Student: What is the target, and where does the binder sit?

Tutor: It is a thioredoxin family protein from Actinomycetota. A nanobody is modelled against one of its helices and the adjoining loop and strand. All structures and binding effects here are computed predictions, not measurements.

Student: The target sequence is: MRITILTQASCHACDQAKLVLSRLAADYSFRVETIGLDTDEGRALAARNGVMFAPGVLIDGVMFSYGRLSEKRLRRHLSRSAVDTPGQPGPDRRRPSAAAHHNELHK

The starting nanobody is: QVQLQESGGGLVQAGGSLRLSCAASGSISSRTARTWYRQAPGKQREWVATMYSNGETVYASSVEGRFTLSRDNAKNTVYLQMNSLKPEDTAVYYCNLAQRRSDYWGQGTQVTVSS

Tutor: Numbering is sequential along each chain. Each variant is compared with the template, the best design so far. Replaced residues are the binder's, and the residues they touch are the target's.

Student: Thr50 touches Ser22, Val58 touches Lys18, and Asp103 has no steady partner. Are arginine, isoleucine and asparagine in their respective places an upgrade?

Tutor: No, a large predicted downgrade, with no reliable pose. Arginine may be too bulky beside Ser22, but its effect isn't isolated.

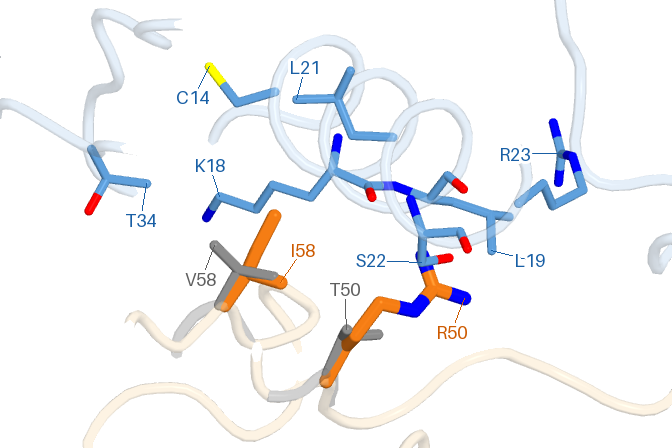
Arg50 and Ile58 overlaid on the template pose near target Lys18 and Ser22, with old side chains gray, new ones orange and target residues blue. The close-ups each come from a single predicted structure, whose polar contacts are dashed; a bond that most other predictions lack is treated as absent in the text.

Student: Does aspartate in place of Glu56, which rests against Val32, weaken or strengthen the grip?

Tutor: Neither, the predicted grip is essentially unchanged. The pose shifts, and Asp56 gains a salt bridge to target Arg31 and a hydrogen bond to Val32's backbone. Binder Tyr52 loses its bond to Lys18, perhaps cancelling the gain.

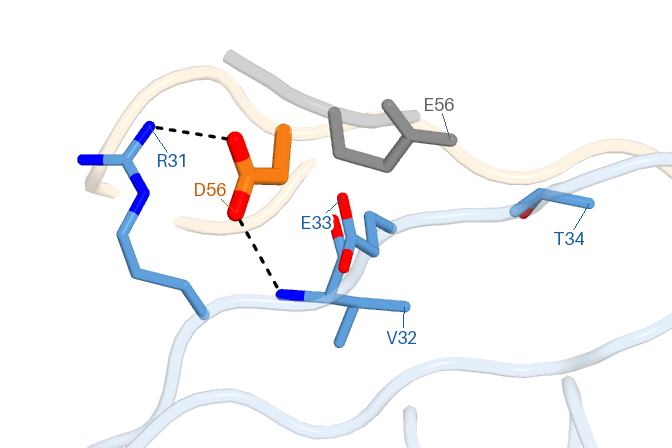
Aspartate in place of Glu56, beside target Arg31 and Val32.

Student: Tyr52 bonds to Lys18's backbone and touches Leu21, Ser22, Ala25 and Val32, while Tyr59's backbone bonds to Lys18. Suppose they become aspartate and arginine?

Tutor: Binding would probably weaken greatly. No dependable pose emerges, plausibly because a short, charged residue at 52 cannot cover that largely nonpolar patch.

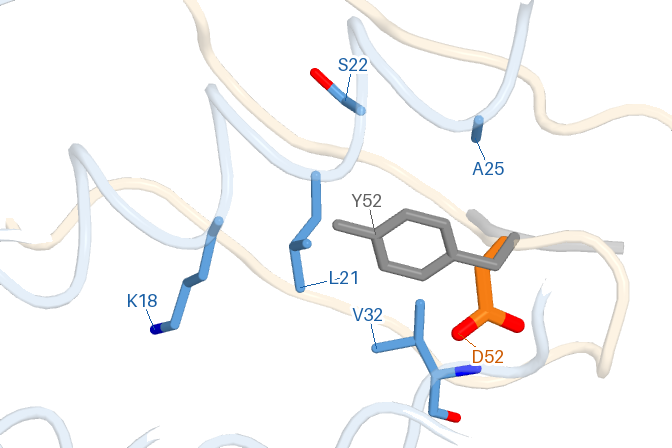
Asp52 overlaid on the template pose near target Leu21, Ala25 and Val32.

Student: Is binding better with tryptophan in place of Tyr59, plus glutamate and serine in place of Ser102 and Asp103, which lack steady contacts?

Tutor: No, it is predicted to be about the same. Trp59 keeps the Lys18 bond, which needs only its backbone, and the other two still have no steady partner.

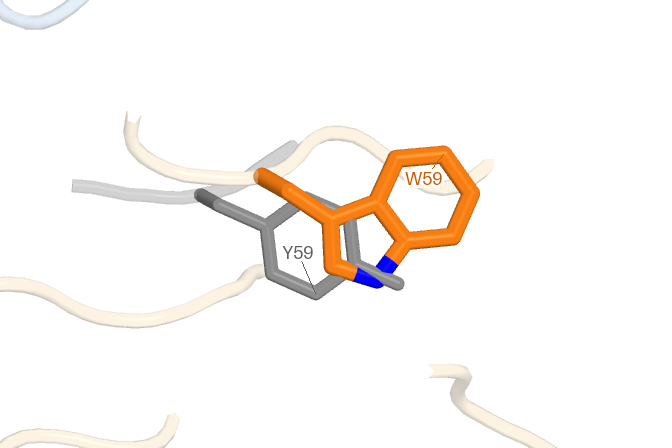
Tryptophan in place of Tyr59, with no target residue close enough to draw.

Student: Ala98 grazes Ala26. Is leucine there an upgrade, alongside lysine in place of Tyr59 and glutamate in place of Ser102?

Tutor: No, a predicted sideways move. Lys59 keeps the backbone bond and Leu98 reaches Arg23 and Ala26, but binder Arg101 nears target Arg75, so repulsion may offset the added packing.

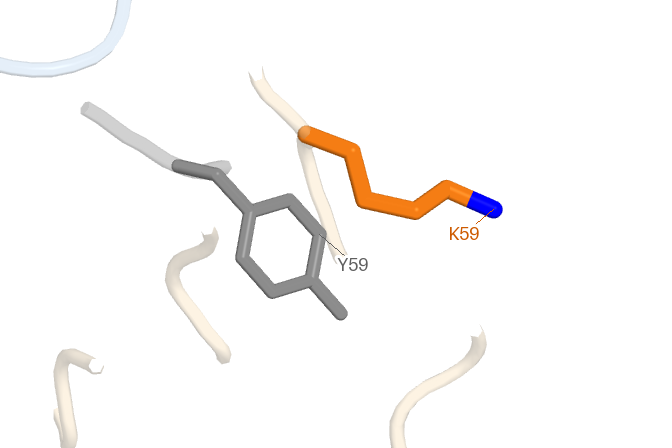
Lysine in place of Tyr59, with no target residue close enough to draw.

Student: How do glutamine in place of Tyr52 and phenylalanine in place of Tyr59, both Lys18 partners, affect the grip?

Tutor: They weaken it sharply in the prediction, leaving the pose uncertain. Since 59 tolerates other side chains, losing the ring at 52 is the likelier cause.

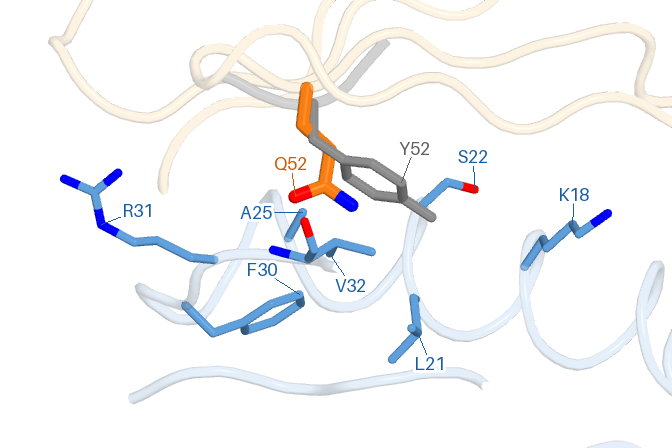
Gln52 overlaid on the template pose near target Leu21, Ala25 and Val32.

Student: Glu56 touches Val32, and Arg101 bonds to Gly87's backbone. Suppose asparagine and glycine take their places?

Tutor: Binding would probably weaken. Without a trustworthy pose, the contacts cannot say which replacement matters.

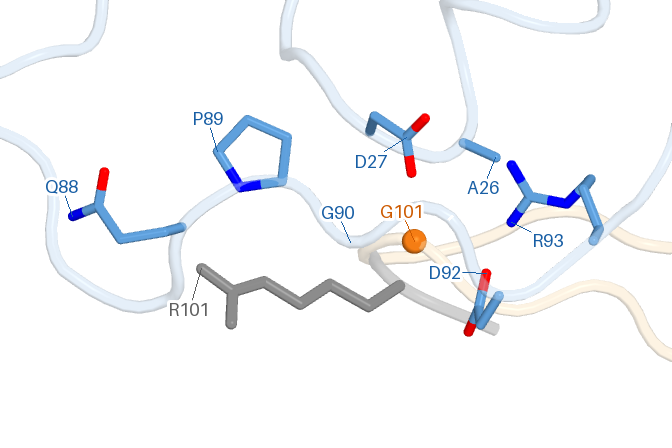
Gly101 overlaid on the template pose near target Ala26 and Asp27.

Student: Is binding better with just leucine in place of Val58, next to Lys18?

Tutor: No, it is predicted to be worse, with no settled pose. The longer side chain may fit poorly among this template's neighbouring residues.

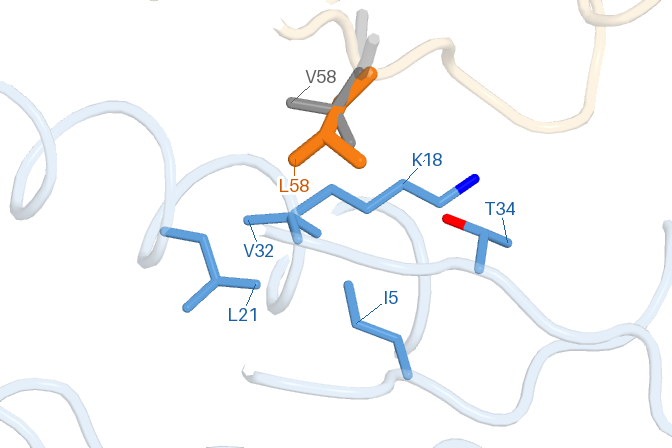
Leucine in place of Val58, near target Lys18, Leu21 and Val32.

Student: Tyr52 and Glu56 both touch Val32. Are leucine and lysine in their places an upgrade?

Tutor: No, a predicted downgrade, without a clear placement. Losing the ring or putting positive charge near target Arg31 could each contribute.

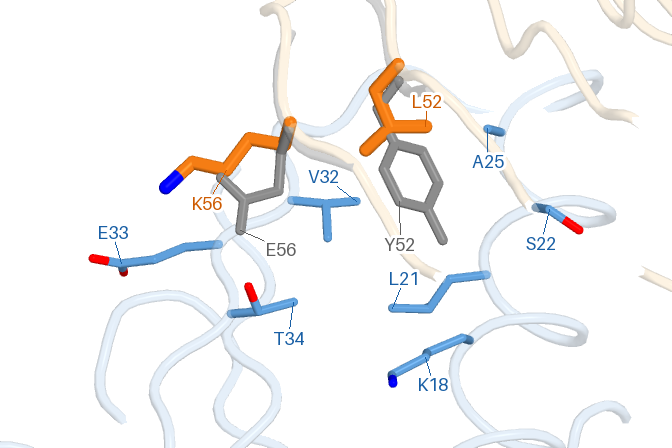
Leu52 and Lys56 overlaid on the template pose near target Ala25 and Val32.

Student: Gln99 skims Ala26. What happens to the grip with tyrosine there, valine in place of Tyr52 on the helix, and tryptophan in place of Arg101 by Gly87?

Tutor: The modelled grip is far weaker and the pose unreliable. Valine may be too small for the patch, though the other replacements could contribute.

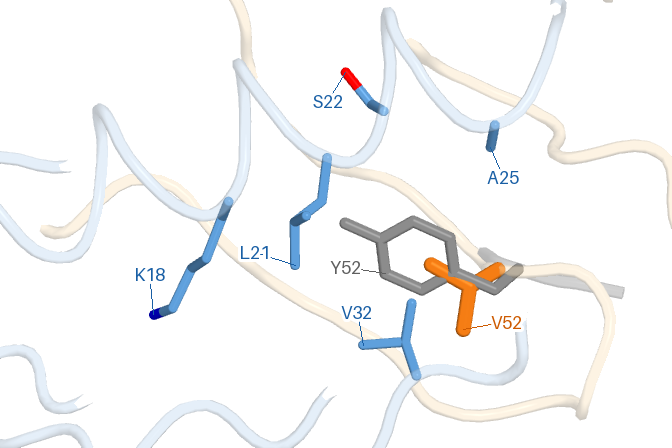
Val52 overlaid on the template pose near target Leu21, Ala25 and Val32.

Student: Suppose we put tryptophan in place of Val58 by Lys18, threonine in place of Arg101 by Gly87, and glutamine in place of the unengaged Asp103?

Tutor: Binding would probably weaken greatly. No convincing pose appears, and crowding by tryptophan is one possible reason.

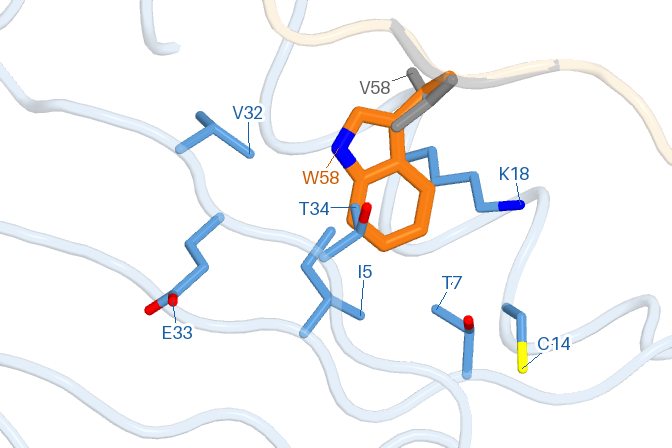
Trp58 overlaid on the template pose near target Lys18, Val32 and Thr34.

Student: Is binding better with phenylalanine in place of Tyr52 and leucine in place of Val58, both Lys18 contacts?

Tutor: Yes, it is predicted to be far better, and this becomes the template. The pose shifts: Phe52 gives up the Lys18 bond and adds Phe30, Leu58 spans Lys18 and Val32, and binder Thr50 bonds to Ser22. Leu58 alone fares worse, so removing tyrosine's hydroxyl probably lets both nonpolar side chains settle together.

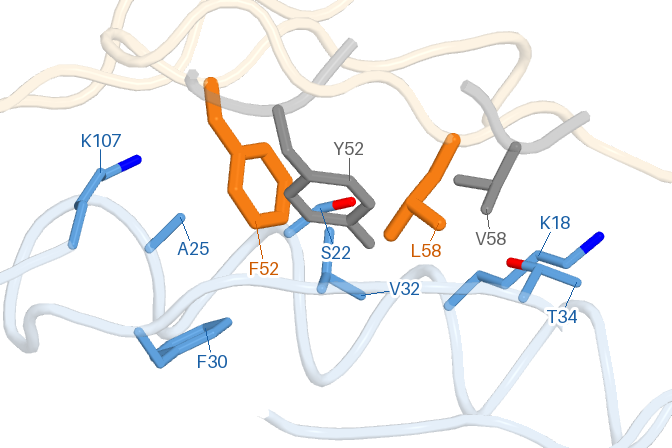
Phenylalanine and leucine in place of Tyr52 and Val58, near target Lys18, Phe30 and Val32.

Student: Glu56 now touches target Arg31 and Val32 and bonds to the latter's backbone. Is isoleucine in its place an upgrade?

Tutor: No, a large predicted downgrade. Ile56 touches both but loses the bond, and binder Leu58 leaves Val32. This strand seems to need a polar partner.

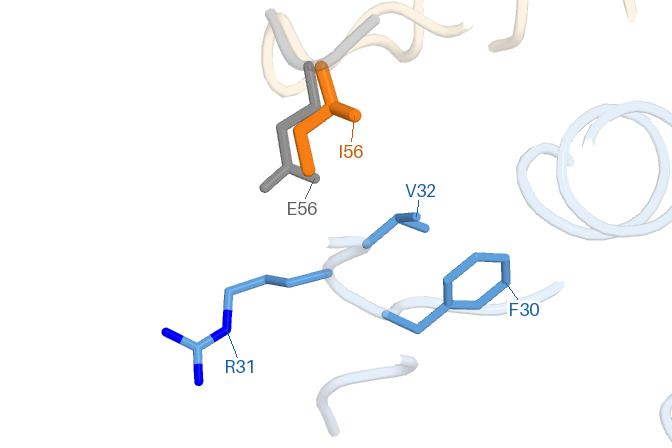
Isoleucine in place of Glu56, beside target Arg31 and Val32.

Student: The binder's own Arg31, in CDR1, touches Ala26, Asp27 and Tyr28 and bonds to Ser29. Does leucine there weaken or strengthen the grip?

Tutor: It strengthens the predicted grip and joins the template. Leu31 lies against all four, and binder Ala33 gains Ala25. Compact packing may be worth more here than the hydrogen bond.

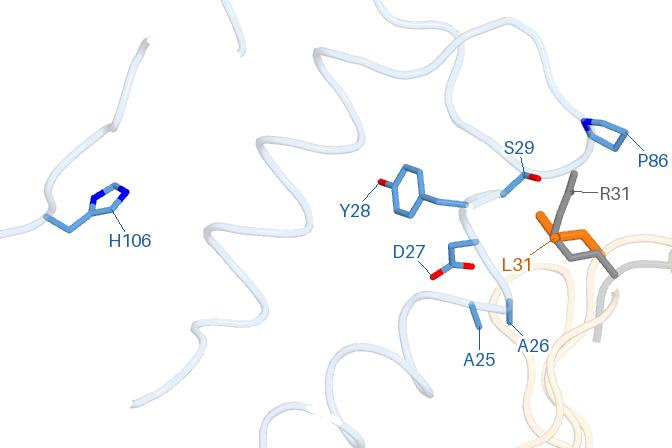
Leucine in place of binder Arg31, beside target Ala26 through Ser29.

Student: Ser30 lacks steady contacts, Phe52 touches Ala25, Phe30 and Val32, and Leu58 touches Lys18, Leu21 and Val32. Suppose they become histidine, leucine and valine?

Tutor: Binding would probably weaken. His30 finds no partner, Leu52 loses Val32 and Val58 loses Leu21, suggesting that the smaller pair underfills the patch.

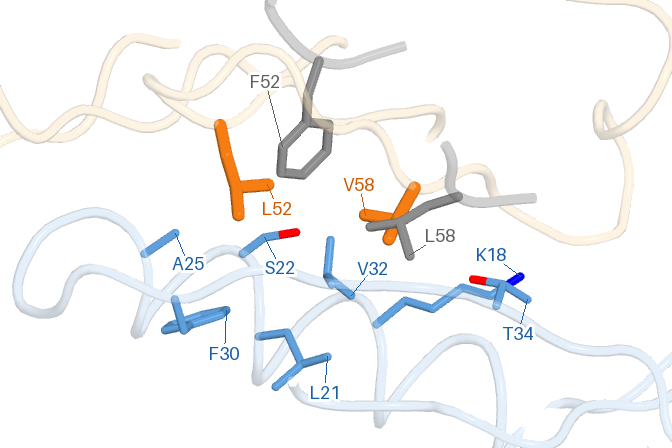
Leucine and valine in place of Phe52 and Leu58, near target Leu21, Phe30 and Val32.

Student: Thr50 bonds to Ser22, and Arg100 brushes Ala26. Is binding better with asparagine and valine in their places?

Tutor: No, it is predicted to be far worse, with no credible pose. Threonine's fit against Ser22 may matter, but the two effects cannot be separated.

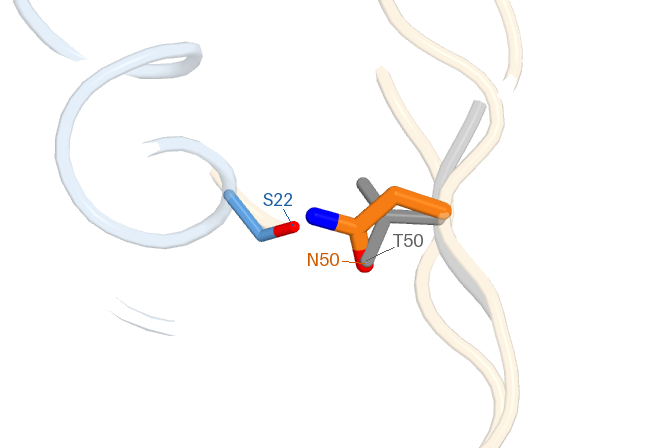
Asn50 overlaid on the template pose beside target Ser22.

Student: Is tyrosine in place of Phe52, against Ala25, Phe30 and Val32, an upgrade on this template?

Tutor: No, a large predicted downgrade. Tyr52 keeps those contacts and bonds to Leu21's backbone, yet binder Ala33 loses Ala25. Accommodating the hydroxyl apparently costs more than its bond returns.

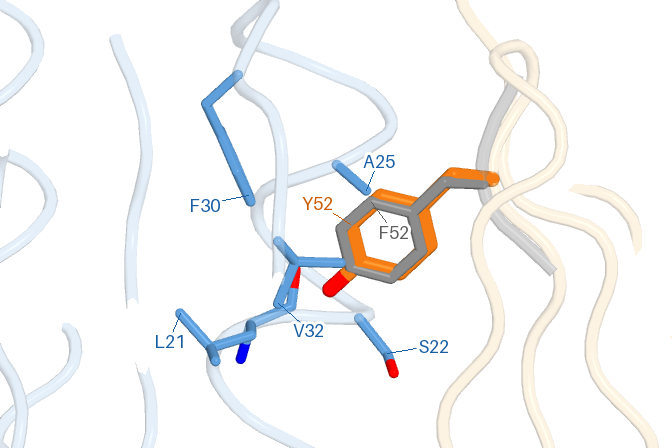
Tyrosine in place of Phe52 near target Leu21 and Ala25, with the template overlaid on the new pose.

Student: What happens to the grip with isoleucine in place of Leu31, which covers Ala26 through Ser29, and asparagine in place of Glu56, beside target Arg31 and Val32?

Tutor: It is expected to weaken greatly. The pose shifts, Ile31 loses the loop, and Asn56 keeps the Val32 bond but leaves target Arg31. Altered branching, lost charge or both could be responsible.

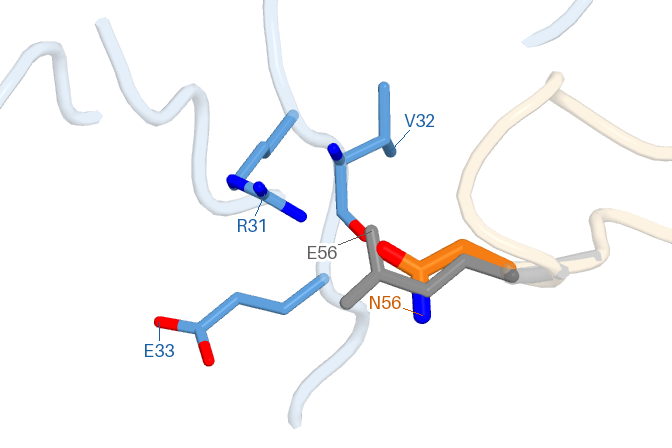
Asparagine in place of Glu56 near target Arg31 and Val32, with the template overlaid on the new pose.

Student: Ala33 touches Ala25, Glu56 meets target Arg31 and Val32, and Ala98 grazes Ala26. Suppose they become threonine, aspartate and leucine?

Tutor: Binding would likely improve, and all three are kept. Thr33 adds Ala26, Asp56 forms a salt bridge with target Arg31 while keeping the Val32 bond, and Leu98 covers Arg23 and Ala26. Packing and charge pairing may add up, but no replacement earns the credit alone.

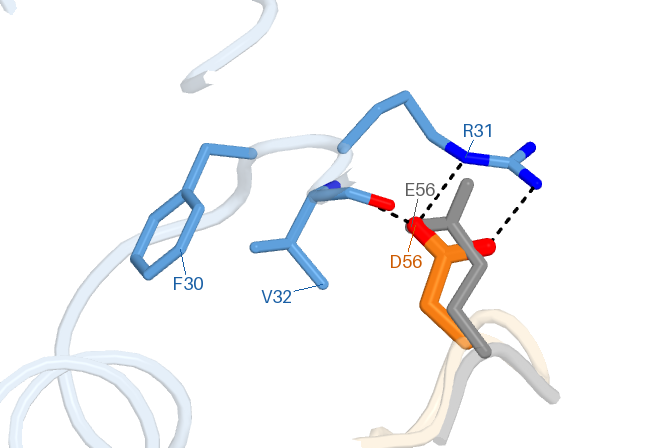
Aspartate in place of Glu56, beside target Phe30, Arg31 and Val32.

Student: Which design is best overall?

Tutor: The one carrying Leu31, Thr33, Phe52, Asp56, Leu58 and Leu98. Its interface is confidently modelled, and it is predicted to bind far better than the start: QVQLQESGGGLVQAGGSLRLSCAASGSISSLTTRTWYRQAPGKQREWVATMFSNGDTLYASSVEGRFTLSRDNAKNTVYLQMNSLKPEDTAVYYCNLLQRRSDYWGQGTQVTVSS

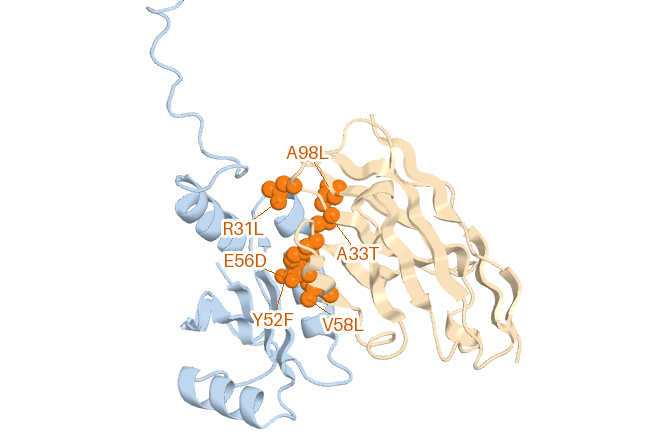
The final complex, with the target pale blue, the binder pale orange and side chains that differ from the start as orange spheres.

Student: So what does this target want from a binder?

Tutor: The predictions favor nonpolar cover between helix and strand, from phenylalanine at 52 paired with leucine at 58. They also favor leucine at binder position 31 against the loop, and an acidic residue at 56 that meets target Arg31 and bonds to Val32's backbone. Binder Thr50 bonds to Ser22, while Thr33 and Leu98 extend the packing around Ala26, though their individual worth is uncertain. Position 59 binds through its backbone and appears tolerant.

They disfavor a hydroxyl or a nonaromatic side chain at 52, and a nonpolar one at 56. Much bulkier residues at 50 or 58 also look risky, although that evidence comes only from combined replacements.